The target is the CRISPR system Cms protein Csm2 from Negativicutes: MSEKETTNVVDQAESVIKNLKKNDKGTIGLKTSQIRKFLASVNVIRNKVLIAKGAQKNCDPLADVAVEVKMLKANLLYQAGREQGSDKFVNDFVQKSGLISKIDGVGKDYKKFDELCKYIEALVAFHKYYGGAD

The starting design is a 65-residue minibinder: SEEEEFYEEVRRTAREAAKEAIKKGEEGMELAFDKNDEMVEEAKKRGFNAEEVVRIWYEVYLAAQ

Backbone model:
Amino acid sequence: MSEKETTNVVDQAESVIKNLKKNDKGTIGLKTSQIRKFLASVNVIRNKVLIAKGAQKNCDPLADVAVEVKMLKANLLYQAGREQGSDKFVNDFVQKSGLISKIDGVGKDYKKFDELCKYIEALVAFHKYYGGAD
Amino acid sequence: SEEEEFYEEVRRTAREAAKEAIKKGEEGMELAFDKNDEMVEEAKKRGFNAEEVVRIWYEVYLAAQ
């Protein structure tokens, strides 16, 4: 990604995190474990893609992970749907981050997948900085 | 200036962290989170803009990958 493209990703991630729903203590209600667990799922896919690119097996490095990328969407919706309580911190994050739309937009486009991965890493970074719940 | 020199050190450490993340994968990414924290804490100690450090560091770190 170019520096201009990374600036856009970083600015968007910061804006999303700063506007997440806060709990009764005034801290971001989304828990560190929730966002890092999602990042871990993404990294499993990212590692498979990197192996496929290094092996020069094909011109479509996402071919072997197409289902897994779509399952990221299902995972987000499942976590949002199973969330207890009226605050819906996970659902708030899913809505404000635009992750469903970004995942849908990946298709076979490695550049979009790479951008998605970097965006999620930035989200985790800003969540850590702004003091998300444990 | 001292502040400008510090922001150059922020950029340098971000580039180094990106190289380590490429080599080490997820383990390297965790070390990158830790290194960014070090730079943020140093900025706070010196009265520099810690929010700007996070932005600069991650912009450079992600661009170098």
């Amino acid at each position: 990604m170019s520096e201009k493209e990374t600036t856009n990703v970083v600015d968007q991630a910061e804006s999303v995190i700063k506007n997440l729903k806060k709990n009764d203590k005034g801290t971001i209600g989304l828990k560190t474990s929730q966002i890092r667990k999602f990042l871990a799922s993404v990294n499993v896919i990212r590692n498979k893609v990197l192996i496929a690119k290094g092996a020069q097996k094909n011109c479509d490095p996402l071919a072997d992970v197409a289902v897994e990328v779509k399952m990221l969407k299902a995972n987000l919706l499942y976590q949002a749907g199973r969330e207890q309580g009226s605050d819906k911190f996970v659902n708030d994050f899913v809505q404000k981050s635009g992750l469903i739309s970004k995942i849908d937009g990946v298709g076979k486009d490695y550049k979009k997948f790479d951008e998605l991965c970097k965006y999620i890493e930035a989200l985790v970074a800003f969540h850590k900085y702004y003091g998300g719940a444990d | 200036s001292e502040e400008e020199e510090f922001y150059e050190e922020v950029r340098r450490t971000a580039r180094e962290a990106a190289k380590e993340a490429i080599k080490k994968g997820e383990e390297g990414m965790e070390l990158a989170f830790d290194k960014n924290d070090e730079m943020v804490e140093e900025a706070k100690k010196r009265g520099f803009n810690a929010e700007e450090v996070v932005r600069i560091w991650y912009e450079v770190y992600l661009a170098a990958q």

The site is a mostly helical face of Csm2, where a hydrophobic patch of V124, A125, F126 and Y129 lies among charged residues such as E14, E121 and K128. The binder meets it with helices 2 and 3. Every structure and binding outcome here is a computed prediction, a reasonable guess with no measurement behind it.

## Round 1: M29Y

What does M29Y do to the strength of the complex? It is predicted to weaken it greatly. In the starting design, M29 on helix 2 rests against the target's L39, N43 and E121. With tyrosine, the binder has no reliable placement, perhaps because a rigid ring fits poorly where a flexible chain sat.

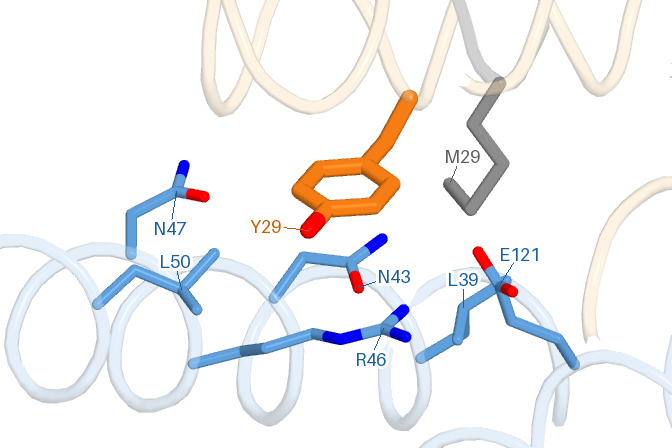
M29Y, with the old side chain in gray, the new one in orange, and target residues including L39, N43 and E121 in blue. In every panel, a dashed line is a polar contact in that particular model; some don't hold up in repeat predictions, and the text doesn't count them.

## Round 2: M29H+L62N

Does M29H+L62N enhance affinity, reduce it or leave it alone? Predicted affinity falls sharply. Position 29 again receives a ring, while helix 3 loses a leucine that touches the target's T6, K118 and E121. The modelled complex is too uncertain to show which mutation does the damage.

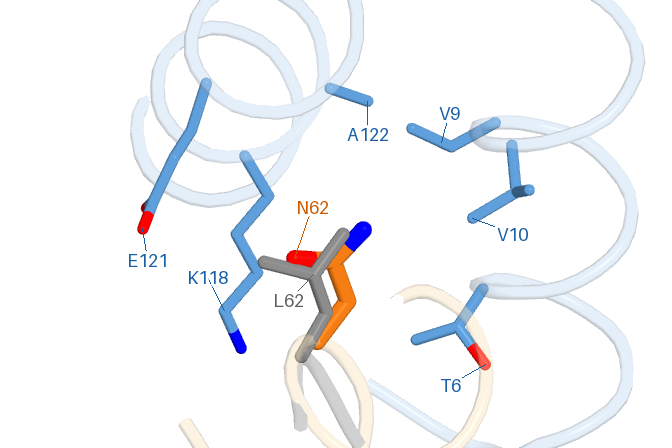
L62N, laid onto the earlier design's pose, near target T6, K118 and E121.

## Round 3: Y61L+A63K

Does Y61L+A63K make a better binder? No, a much worse one is predicted, with no dependable docking position. On helix 3, leucine cannot replace the hydrogen bond from Y61 to target E121, and lysine may crowd the spot where the small A63 meets target T6. Either could explain the loss.

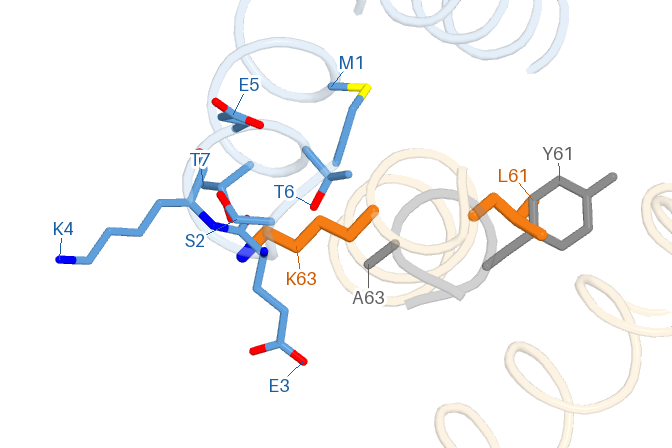
Y61L+A63K, laid onto the earlier design's pose, beside target residues M1 through T7.

## Round 4: V40L+A50F

Is V40L+A50F worse at binding than the current lead? Yes, far worse in the prediction, so the starting design stays. V40 on helix 2 and A50 on helix 3 both touch the target's Y129. Enlarging both may overfill the space around that ring, though no trustworthy pose emerges to confirm it.

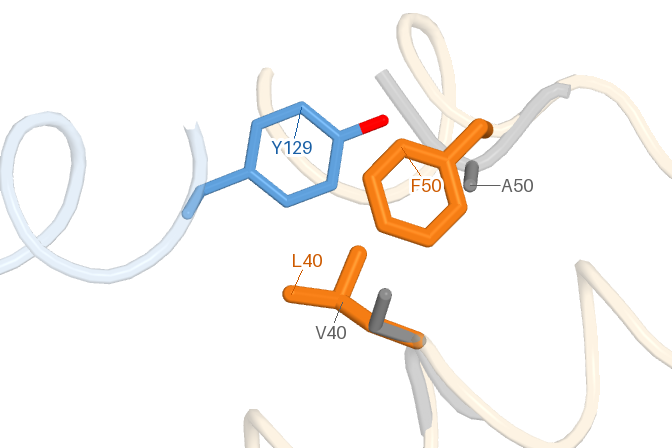
V40L+A50F, laid onto the earlier design's pose, around target Y129.

## Round 5: E51R+V54F

True or false: E51R+V54F binds about as well as the current lead? False; it is predicted to bind far better, and it becomes the lead. On helix 3, E51 holds a negative charge near the target's E14, and arginine turns that repulsion into a salt bridge. Phenylalanine at 54 keeps valine's contacts with target F126 and Y129 and also reaches A125.

Both changes plausibly help, but their shares cannot be separated. The gain comes despite some lost contacts, including the hydrogen bond from E51 to target Y130. Nearby, the binder's R55 adds a salt bridge to target D11.

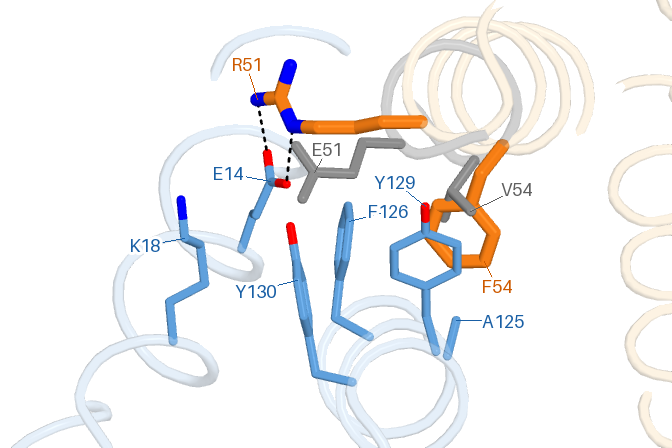
E51R+V54F with target E14, A125, F126 and Y129.

## Round 6: F33D

What does F33D do to the strength of the complex? Nothing notable is predicted, and the lead keeps F33. This helix 2 ring lies against the target's R36, V124 and A125, whereas aspartate forms salt bridges with R36 and K128. These may offset the lost packing and the loss of the binder's E30 bridge to R36.

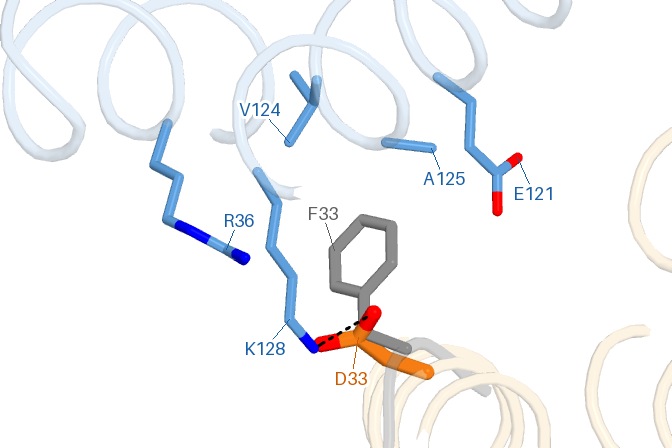
F33D among target R36, V124, A125 and K128.

## Round 7: R55M

Is R55M affinity-enhancing, affinity-reducing or neutral? It is computed to be strongly affinity-reducing, and the binder no longer docks convincingly. R55 on helix 3 pairs with the target's D11 and E14 while touching V10 and F126. Methionine offers a long chain without the charge, which suggests that the salt bridges matter.

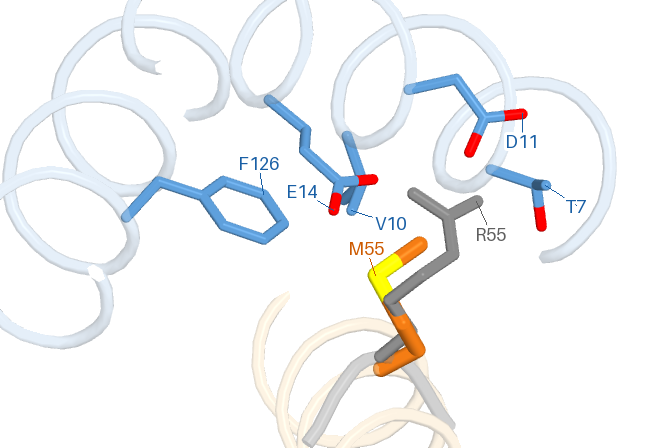
R55M facing target V10, D11, E14 and F126.

## Round 8: R55Y+L62V

Does R55Y+L62V improve the binder? No, predicted binding is much worse. Tyrosine cannot reproduce arginine's salt bridges, and the shorter valine may not reach the target's T6 and K118 as leucine does. With the binder's position unresolved, both explanations remain tentative.

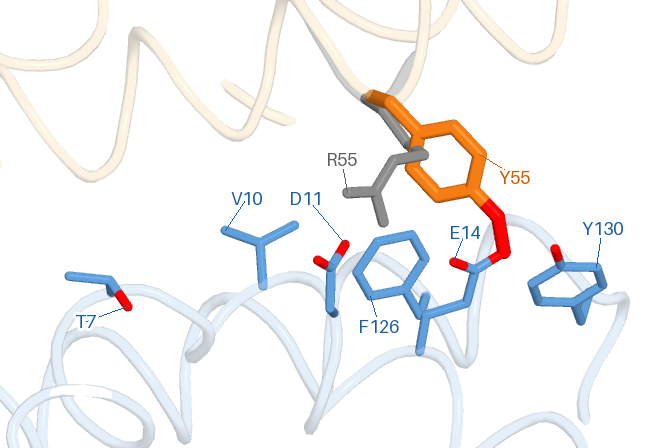
R55Y near target D11, E14, F126 and Y130.

## Round 9: E26A+R55T

Does E26A+R55T bind less well than the current lead? Yes, it is expected to be weaker. On helix 2, E26 only grazes the target's A40, and alanine settles against N43 instead. T55, however, makes no salt bridges and just brushes target V10, E14 and F126. Losing arginine is the likelier cause, given R55M.

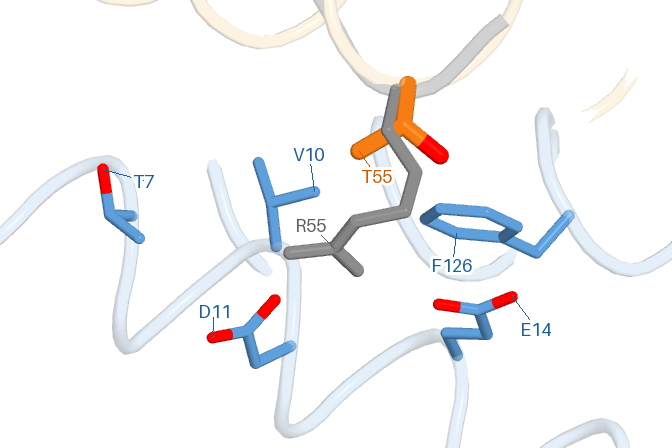
R55T opposite target V10, D11, E14 and F126.

## Round 10: E30P+F33N

Are E30P+F33N and the current lead about equal? No, the variant is predicted to bind far worse. Proline removes the salt bridge from E30 to target R36 and may distort helix 2. Asparagine touches target K128, but offers neither phenylalanine's broad surface nor the charge that seemed to compensate in F33D.

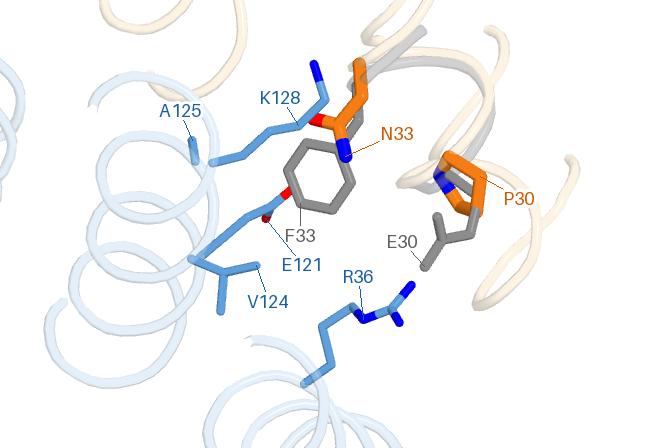
E30P+F33N with target R36, V124, A125 and K128.

## Round 11: E59I

How does E59I affect the strength of the complex? It greatly strengthens the modelled complex and is carried forward. E59 on helix 3 sits against the target's T7 and V10. Isoleucine keeps those contacts and adds E3. A hydrophobic side chain probably suits the methyl groups there, and it removes a negative charge from an acidic neighbourhood. The binder's R55 loses its bridge to target E14, evidently a tolerable cost.

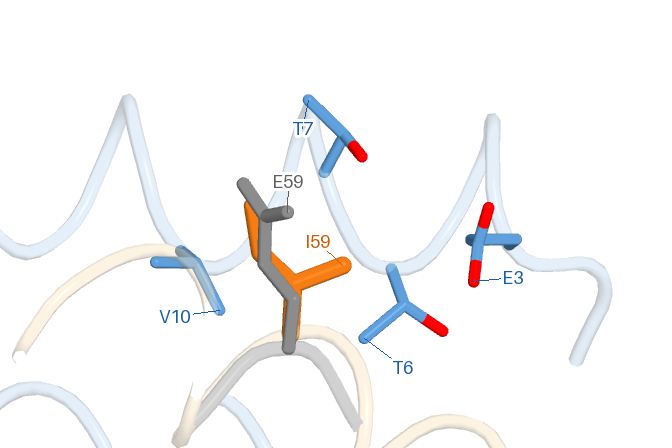
E59I beside target E3, T6, T7 and V10.

## Round 12: E8A+M29Q

Does E8A+M29Q raise affinity, lower it or neither? It raises predicted affinity, and both mutations join the lead. Glutamine keeps methionine's contact with target E121 and forms hydrogen bonds to both E121 and N43. The binder's E26 and Y58 also gain hydrogen bonds, to N43 and E121 respectively. Position 8 on helix 1 has no stable contact before or after, so Q29 is the more plausible contributor, although it is not tested alone.

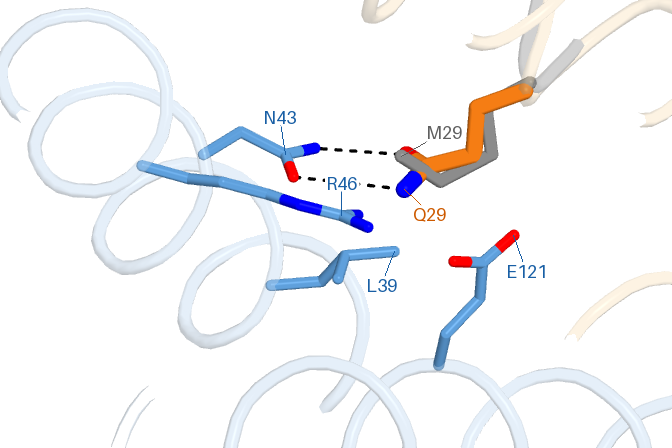
M29Q among target L39, N43, R46 and E121.

## Round 13: E26H+I59T

Is the binder any better with E26H+I59T? No, it is predicted to be worse. Histidine preserves the hydrogen bond to target N43 but not glutamate's packing there. Threonine touches target T6 and T7 while giving up E3 and V10, and the binder's Y58 loses hold of target E121. Reduced hydrophobic contact at 59 may be part of the cost.

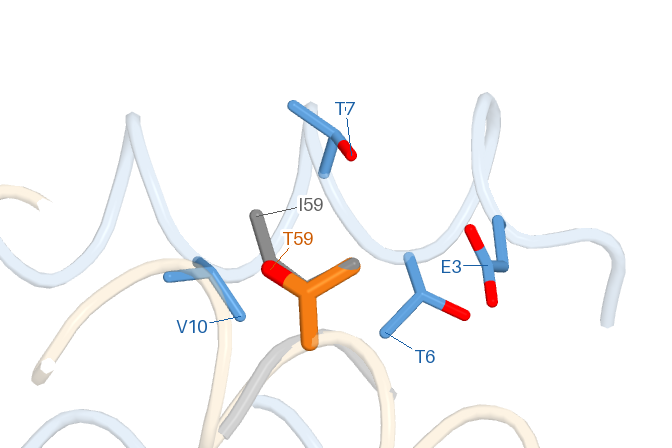
I59T beside target E3, T6, T7 and V10.

## Round 14: R51E+L62I

Is R51E+L62I a weaker binder than the current lead? Yes, by a wide predicted margin. Glutamate puts a like charge back beside the target's E14, and new bonds to K18 and Y130 apparently fail to compensate. Isoleucine at 62 still touches target K118 but loses the backbone hydrogen bond to it, so charge may not be the only problem.

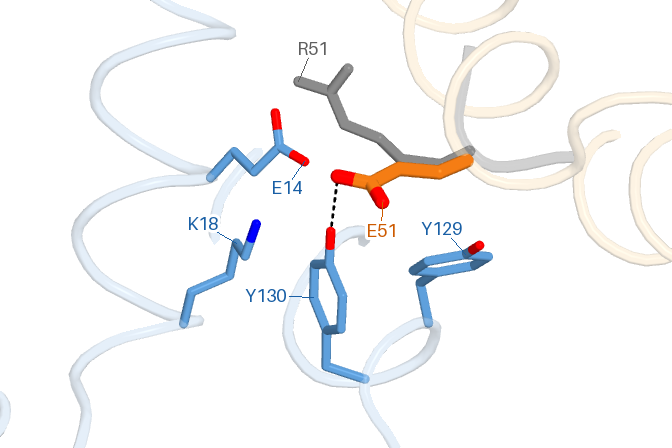
R51E with target E14, K18, Y129 and Y130.

## Round 15: R11A+Y58H

True or false: R11A+Y58H leaves binding about the same? False; modelled binding is worse. Alanine removes a salt bridge from helix 1 to target E3, though the binder's R15 takes over that pairing. Histidine at 58 on helix 3 still touches target A125 but loses E121, perhaps for lack of tyrosine's reach. The binder's E26 and Q29 also lose their hydrogen bonds to target N43.

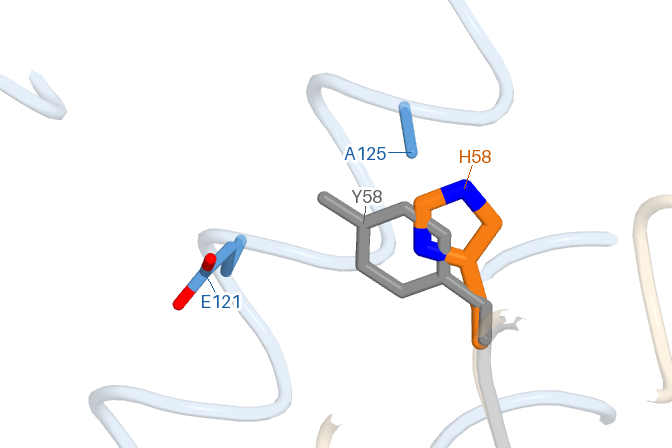
Y58H next to target E121 and A125.

## Round 16: Y61N

What happens to the complex with Y61N? It is predicted to become much weaker. Y61 leans on the target's E121 and hydrogen-bonds to it, whereas asparagine, probably too short, makes no lasting contact. The effect extends to helix 2, where E26 loses target N43 and E30 loses target R36.

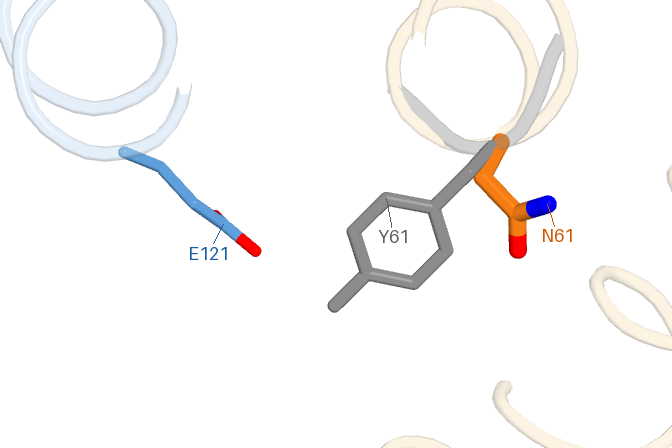
Y61N next to target E121.

## The resulting design

The best design comes from round 12, carries E8A+M29Q+E51R+V54F+E59I, and is predicted to bind far better than the start, with a confidently modelled interface.

Its sequence is: SEEEEFYAEVRRTAREAAKEAIKKGEEGQELAFDKNDEMVEEAKKRGFNAREVFRIWYIVYLAAQ

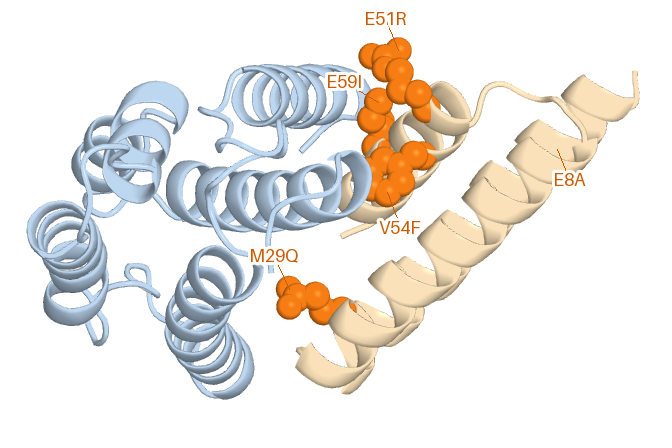
The whole final complex, with the target in pale blue, the binder in pale orange, and side chains that differ from the start as orange spheres.

## What Csm2 wants from a binder

On the binder's helix 3, the predictions favor arginines at 51 and 55, facing target E14 and D11. They also favor hydrophobic side chains close by: phenylalanine at 54 against target A125, F126 and Y129, isoleucine at 59 against T7 and V10, and leucine at 62 against K118. Of the adopted mutations, only E59I shows its benefit in isolation.

Around the target's E121 and N43, they favor hydrogen-bonding side chains with enough reach, supplied by the binder's Q29, Y58 and Y61. Binder position 33 accepts either phenylalanine's packing or aspartate's salt bridges.

The predictions argue against removing the charge at 55, shortening Y61 or placing a ring at 29. On evidence from paired mutations, they also discourage an acid at 51, proline at 30, replacing L62, and adding bulk at both 40 and 50.